The surface covered by this nanobody is a largely helical patch on a helix-turn-helix transcriptional regulator from Salmonella enterica. Leucines and a phenylalanine lie there among polar and charged side chains, with neighboring loops completing the site. All structures and outcomes here were computed rather than measured, so experiments might tell a different story.

Target sequence: MHMNDDISCLFHSVSLELTSEKVALLIMSDYSKSWTIEELANNLLMSPSLFKKKMYNEVGSITTFINKLKLTEALRRLRTTNESVSKIATFLGYNSVSYFSKVFKKHLDLHPTDLRLKR

Starting nanobody: QGQLVESGGGLVQPGGSLRLSCADAGDNFRRYDMAWYRQAPGKERELVARINIVIVPEYADFVKGRFTISRDNAKSTLYLQMNSLKPEDTAMYYCARGEYNSPEFDYWGQGTRVTVSA

Predicted complex (target, then binder):
């Protein structure tokens, strides 16, 4: 099974019952876009208050959830390309390499360059 | 490299629950993607769930919200909480480990048997 060829294939094999699953598809369709709560809610045909409630119940923190999705793509690019950390951060919609690295360290306790320096 | 050791399988009635564990005796557990696969007799091995190093899970369609994959990096342990078990969930369940975002999993446990029958 070729799990990395098209991540959308994995989502086609999973039921989209959860609000967070639908948000993940939106985020992955354009990683560089800075989504607001209102934009996400509107795309899912929900009020902002209902959207926040469902997302809190499912994942706790919307910001953390989105960062984890972006970090998953960062990991893929660090493994499969020679793109600079700066280029990856820009692609993922982070305002600075410094902030991206802080988010990366918060969740992985590593800097992005640590995954490239040696095995 | 460490060995992967599954536990928690057993015989359970339909509708019941089991929690599978997979202990990784090796170093650097937190740097690996992890997965559960299953294989029923005469069937091909199939992905049940996978979880990456930033703890983002992915599930096969047949799971339908019944199973939850999780990992505890401090204990180097992968889990599968299995609820609402059905006879068709009867299989050997395998823990698998691979490099982050690798197309394949390179290391496999010996498996733990789950039997769902009245």
């Amino acid at each position: 099974m070729h799990m990395n060829d098209d991540i959308s294939c994995l989502f086609h094999s999973v039921s989209l019952e959860l609000t967070s699953e639908k948000v993940a598809l939106l985020i992955m369709s354009d990683y560089s876009k800075s989504w607001t709560i209102e934009e996400l809610a509107n795309n899912l045909l929900m009020s902002p208050s209902l959207f926040k409630k469902k997302m809190y119940n499912e994942v706790g923190s919307i910001t953390t959830f989105i960062n984890k999705l972006k970090l998953t793509e960062a990991l893929r690019r660090l493994r499969t390309t020679n793109e600079s950390v700066s280029k990856i951060a820009t692609f993922l919609g982070y305002n600075s390499v410094s902030y991206f690295s802080k988010v990366f360290k918060k969740h992985l306790d590593l800097h992005p360059t640590d995954l490239r320096l040696k095995r | 490299q460490g060995q992967l050791v599954e536990s928690g399988g057993g015989l359970v009635q339909p509708g019941g629950s089991l929690r599978l564990s997979c202990a990784d005796a090796g170093d650097n557990f937190r740097r690996y993607d992890m997965a559960w696969y299953r294989q029923a007799p005469g069937k091909e091995r199939e992905l049940v769930a996978r979880i990456n190093i930033v703890i983002v899970p992915e599930y096969a369609d047949f799971v339908k919200g019944r199973f939850t994959i999780s990992r505890d990096n401090a204990k180097s342990t992968l889990y599968l909480q299995m609820n609402s078990l059905k006879p068709e969930d009867t299989a050997m369940y395998y823990c698998a480990r691979g490099e982050y975002n690798s197309p394949e999993f390179d290391y496999w446990g010996q498996g733990t048997r789950v039997t769902v029958s009245a």

Each step made one or two swaps in the working design, the best binder up to that point. The starting nanobody could not be placed reliably on the target.

## Step 1: Tyr100 and Pro103

Bearing p.Tyr100Phe/p.Pro103Glu, the binder was predicted to bind about as strongly as before. CDR3 lost a hydroxyl and exchanged a proline for an acid, but neither version had a dependable pose to interpret. The start remained the working design.

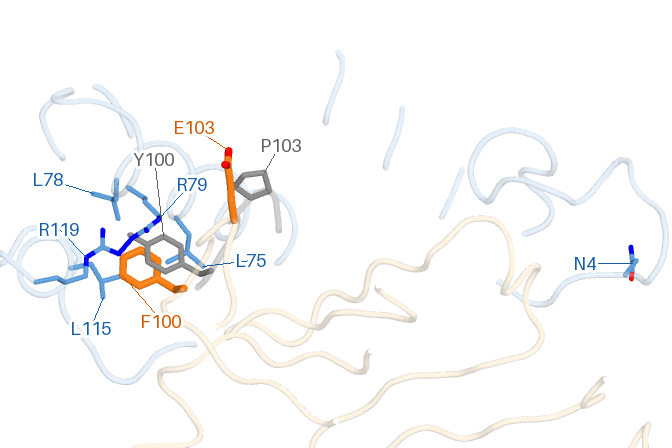
The p.Tyr100Phe/p.Pro103Glu swaps, with old side chains gray, new ones orange, and target residues, including Leu75, Arg79 and Leu115, blue. Dashes in these pictures mark polar contacts in a single prediction; the discussion ignores those that don't recur across predictions.

## Step 2: Ile53

The p.Ile53Arg swap was flagged for lower predicted affinity and dropped. It put a long, charged side chain at a hydrophobic CDR2 position, though the placement was too uncertain to blame any contact.

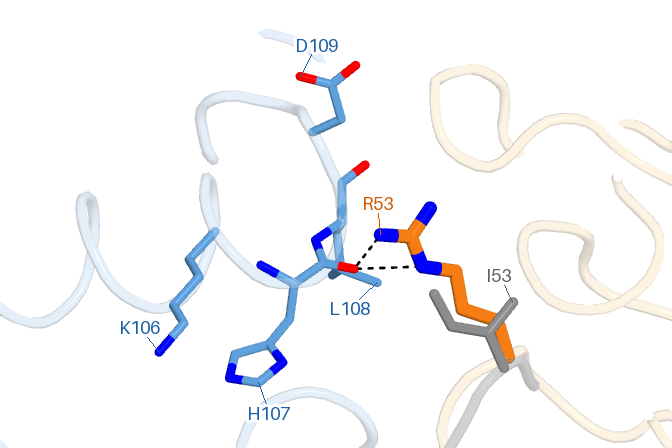
The p.Ile53Arg swap near target His107, Leu108 and Asp109, with the old binder laid onto the new pose.

## Step 3: Asn52 and Val56

Given p.Asn52Val/p.Val56Asp, weaker binding was expected, and the pair was discarded. CDR2 lost a hydrogen-bonding amide and gained a charge in place of a hydrophobe. No trustworthy contacts showed which mattered.

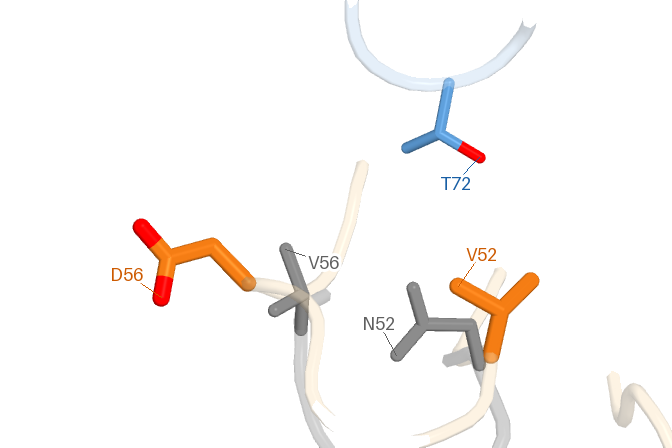
The p.Asn52Val/p.Val56Asp swaps beside target Thr72, with the old binder laid onto the new pose.

## Step 4: Ile53 and Pro103

For p.Ile53Pro/p.Pro103Glu, computed affinity declined from the working design. Adding a proline to CDR2 and removing one from CDR3 could have reshaped both loops, but the pose stayed unresolved. Neither swap was kept.

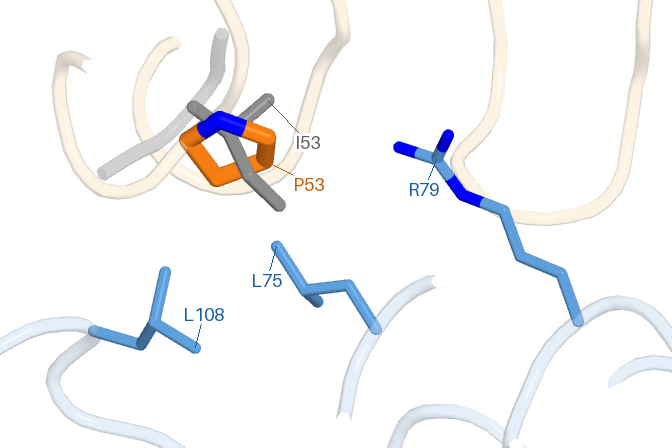
The p.Ile53Pro swap with target Leu75, Arg79 and Leu108.

## Step 5: Arg31 and Ile53

In silico, p.Arg31Ala/p.Ile53Met lowered affinity and was set aside. CDR1 lost a positive charge, while CDR2 traded a branched side chain for a flexible one. Again, no reliable contacts explained the result.

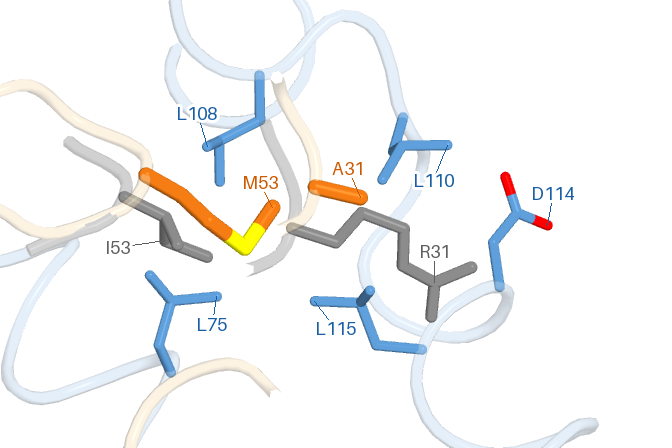
The p.Arg31Ala/p.Ile53Met swaps with target Leu75, Leu108 and Leu110.

## Step 6: Arg31 and Ile53 again

Taken as a pair, p.Arg31Lys/p.Ile53Leu appeared to disfavor modelled binding and was rejected, despite preserving charge and hydrophobicity. Every variant replacing binder Ile53 had now fared worse, hinting that its shape mattered, although only arginine was tested alone and none docked convincingly.

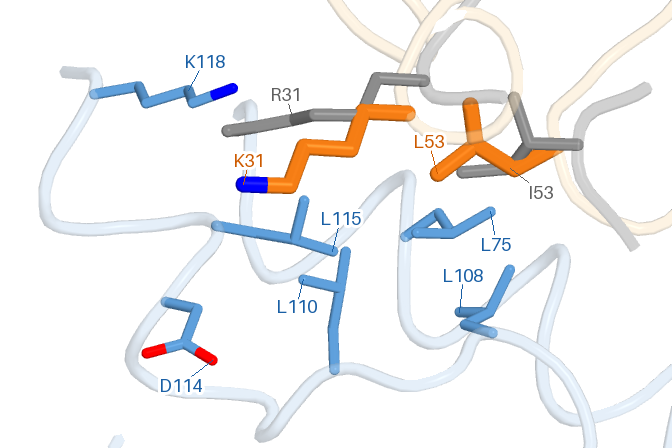
The p.Arg31Lys/p.Ile53Leu swaps with target Leu75, Leu108, Leu110 and Lys118.

## Step 7: Tyr100 and Pro103 again

Carrying p.Tyr100His/p.Pro103Asn, the binder was predicted to bind less strongly. CDR3 received a smaller, more polar ring and a freer backbone, with no settled pose to show the consequences. The start still stood.

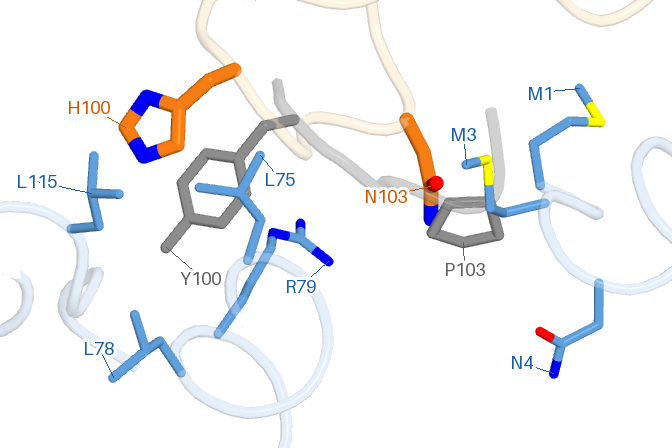
The p.Tyr100His/p.Pro103Asn swaps with target Leu75, Leu78, Arg79 and Leu115.

## Step 8: Val56

The p.Val56Leu swap registered a rise in predicted affinity and became the working design. The complex now had a credible pose, with Leu56 of CDR2 resting against target Phe65, Lys68 and Leu69. Leucine reaches one carbon farther than valine, which probably let it engage those two hydrophobes and the lysine's aliphatic stem.

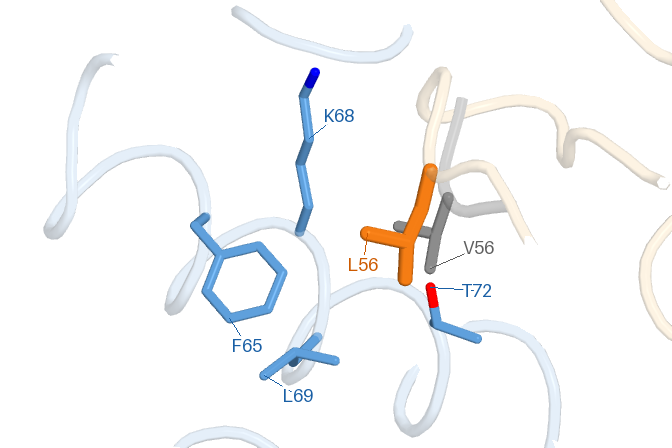
The p.Val56Leu swap with target Phe65, Lys68, Leu69 and Thr72.

## Step 9: Ser102 and Pro103

With p.Ser102Tyr/p.Pro103Asp, binding was expected to diminish, and the pair was dropped. Binder Ser102 had only grazed target Arg79, and Pro103 had no consistent partner, yet the pose became uncertain. Those sparse contacts explained little; a change in CDR3 conformation is one possibility.

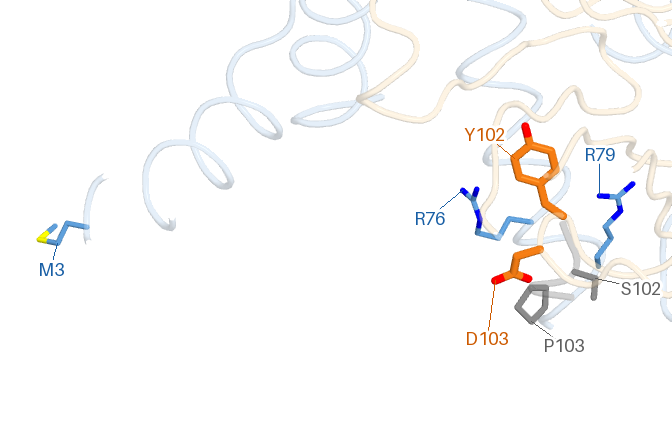
The p.Ser102Tyr/p.Pro103Asp swaps with target Met3, Arg76 and Arg79.

## Step 10: Asn52 and Asn101

For p.Asn52Gln/p.Asn101Leu, computed affinity fell far below the working design. Binder Asn52 had hydrogen-bonded to target Thr72, while binder Asn101 had bonded to that threonine's backbone and leaned on target Leu75 and Arg76. Lengthening one amide and removing the other plausibly disrupted both bonds. The variant lacked a reliable pose and was discarded.

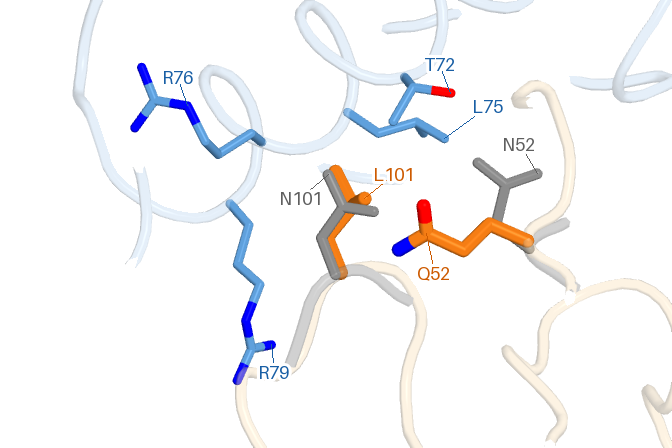
The p.Asn52Gln/p.Asn101Leu variant laid onto the earlier design's pose, with target Thr72, Leu75 and Arg76.

## Step 11: Asn101

In silico, p.Asn101Leu alone lowered affinity and was not kept. Leucine still lay against target Leu75 and Arg76, but its side chain could not hydrogen-bond to the Thr72 backbone. The pose shifted, and separating binder Arg31 from the similarly charged target Lys118 evidently did not compensate. The steeper fall in step 10 suggested that p.Asn52Gln had carried an additional cost.

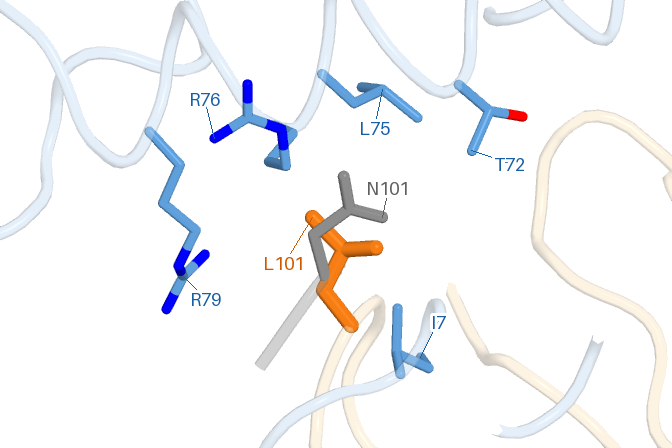
The p.Asn101Leu swap with target Thr72, Leu75, Arg76 and Arg79.

## Step 12: Ile55 and Leu56

Taken together, p.Ile55Tyr/p.Leu56Asn appeared to disfavor modelled binding severely, and both were rejected. The backbone of binder Ile55 had hydrogen-bonded to target Lys68, and Leu56 had covered target Phe65, Lys68 and Leu69. Afterward the binder could not be placed with confidence. A polar amide probably suited that greasy patch poorly, though the bulky tyrosine may have contributed.

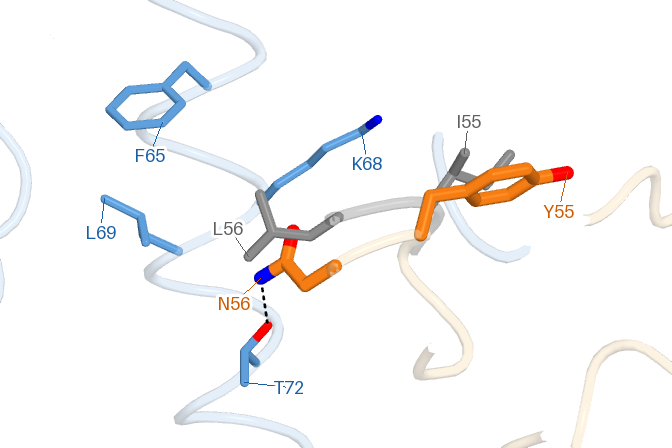
The p.Ile55Tyr/p.Leu56Asn swaps with target Phe65, Lys68 and Leu69.

## Step 13: Arg30

Bearing p.Arg30Ser, the binder had essentially unchanged predicted affinity. Arg30 in CDR1 had only brushed target Leu108 and Asp109, and serine made no lasting contact in the shifted pose. There was apparently little to lose in this arrangement, and the working design retained arginine.

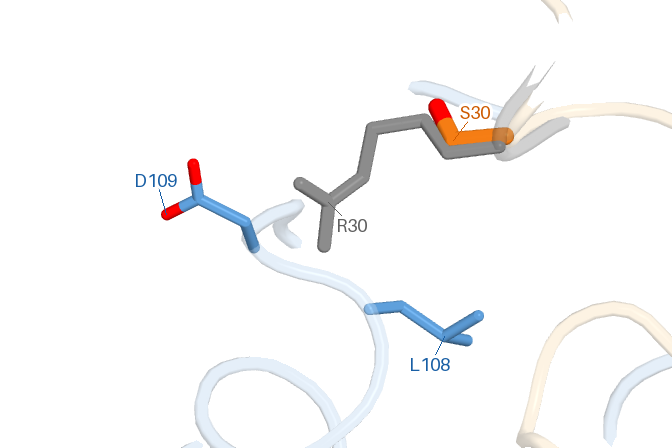
The p.Arg30Ser swap with target Leu108 and Asp109.

## Step 14: Val54 and Glu58

The p.Val54Ile/p.Glu58Tyr pair was flagged for a large drop in predicted affinity and discarded. Binder Val54 had nestled among target Lys68, Leu71 and Leu108, whereas binder Glu58 had no persistent contact. The variant lost its defined pose. An extra methyl group may have crowded a snug site, but replacing the acid with a ring could also have been responsible.

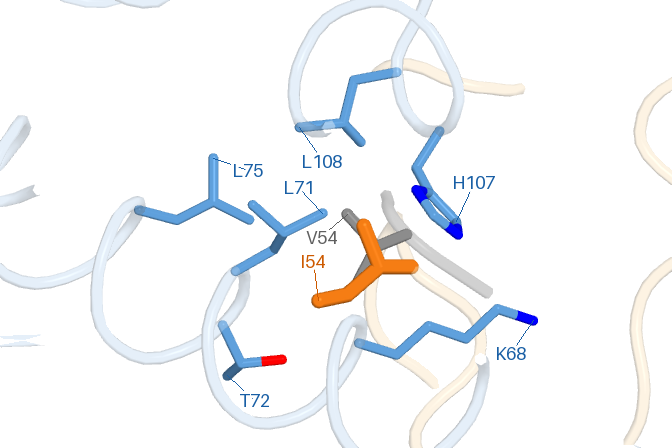
The p.Val54Ile swap with target Lys68, Leu71 and Leu108.

## Step 15: Arg31 and Asn101

Given p.Arg31Lys/p.Asn101Ser, much stronger binding was expected, and both swaps entered the working design. Binder Arg31 had pressed against target Leu110 and Lys118, bringing two positive charges together; lysine merely skimmed Leu110. In CDR3, Ser101 hydrogen-bonded to the backbone of target Arg76 instead of Thr72, staying against Arg76 but easing off Leu75.

The pose moved, and binder Tyr100 gained a backbone hydrogen bond to target Arg79. Reduced repulsion and a better-seated CDR3 were both plausible causes, but neither swap was tested alone.

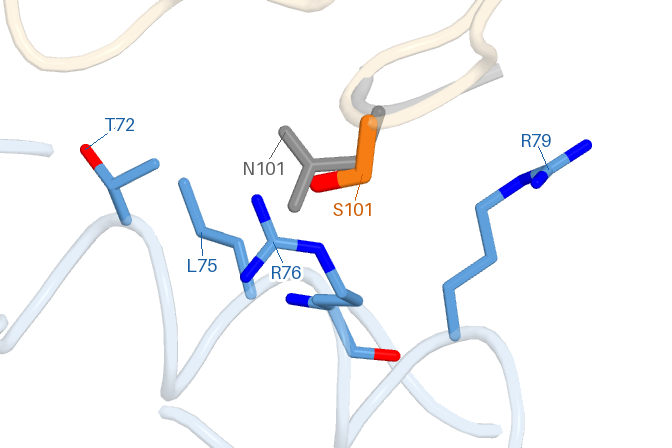
The p.Asn101Ser swap with target Thr72, Leu75, Arg76 and Arg79.

## Step 16: Lys31 and Ile55

For p.Lys31Arg/p.Ile55Gly, computed affinity improved over the working design, and both were carried forward. The restored Arg31 lightly touched target Leu110, Asp114, Leu115, Leu117 and Arg119. Gly55 only grazed target Lys68, giving up the earlier backbone hydrogen bond, and binder Ser101 lost its bond and close packing with target Arg76.

These contacts did not explain the gain. Glycine may have relaxed the CDR2 backbone between Val54 and Leu56, but its effect was not isolated.

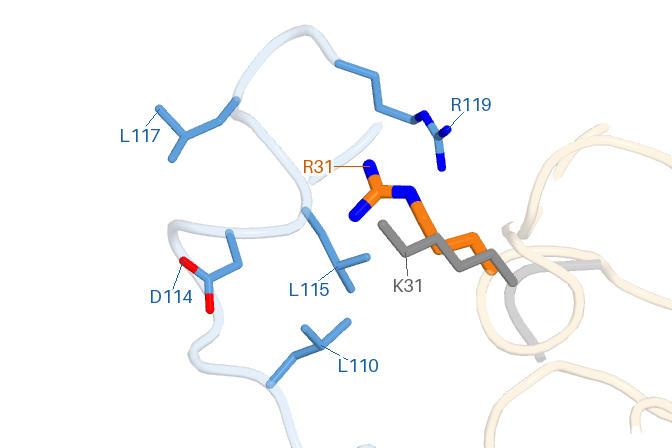
The p.Lys31Arg swap with target Leu110, Asp114, Leu115, Leu117 and Arg119.

## Step 17: Arg31 and Ser101

In silico, p.Arg31Trp/p.Ser101Glu lowered affinity and was dropped. Tryptophan settled onto target Leu110 and Leu115, which arginine had only brushed, while glutamate, like serine, made glancing contacts with target Thr72, Leu75 and Arg79.

As the pose shifted, framework Lys64 gained packing against target Glu21. However, binder Arg30 lost a salt bridge to target Asp109, and binder Val54 and Tyr100 lost packing against target Leu71 and Leu75, respectively. The larger side chains may have displaced the binder from more useful contacts.

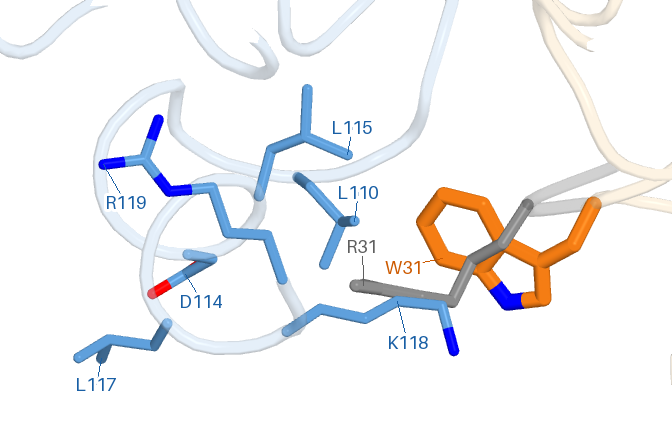
The p.Arg31Trp swap with target Leu110, Asp114, Leu115 and Lys118.

## The resulting design

The best design came from step 16 and carried p.Ile55Gly/p.Val56Leu/p.Asn101Ser relative to the start. Its predicted binding was far better, and its interface was modelled with confidence.

Final nanobody: QGQLVESGGGLVQPGGSLRLSCADAGDNFRRYDMAWYRQAPGKERELVARINIVGLPEYADFVKGRFTISRDNAKSTLYLQMNSLKPEDTAMYYCARGEYSSPEFDYWGQGTRVTVSA

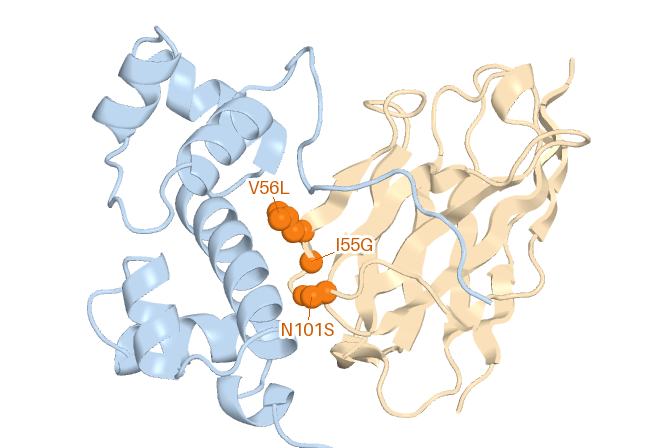
The whole final complex, with the target pale blue, the binder pale orange, and side chains that differ from the start as orange spheres.

## What this target wants

The predictions favored a hydrophobic CDR2 of rather particular shape. Binder Ile53 lay against target Leu75 and Leu108, binder Val54 against target Lys68, Leu71 and Leu108, and binder Leu56 against target Phe65, Lys68 and Leu69. Leucine at 56 was the only gain traced to a single swap. In CDR3, the aromatic Tyr100 covered target Leu75, Arg79 and Leu115 and hydrogen-bonded to the latter two.

Around this core, the models favored small residues: Asn52 bonding to target Thr72 and, on the evidence of paired swaps, serine at 101 and glycine at 55. Binder Arg30, Arg50 and Lys64 formed salt bridges with target Asp109, Asp5 and Glu21, respectively, and binder Glu58 rested on target Leu10. The worth of these contacts was less certain, since Arg30 had been replaceable in an earlier pose.

The predictions argued against arginine at binder position 53 and leucine at 101. More tentatively, because the swaps came in pairs, they disfavored other replacements at 53, any tested change at 52, polar residues at 56, and added bulk at 31, 54, 55, 58 or 102.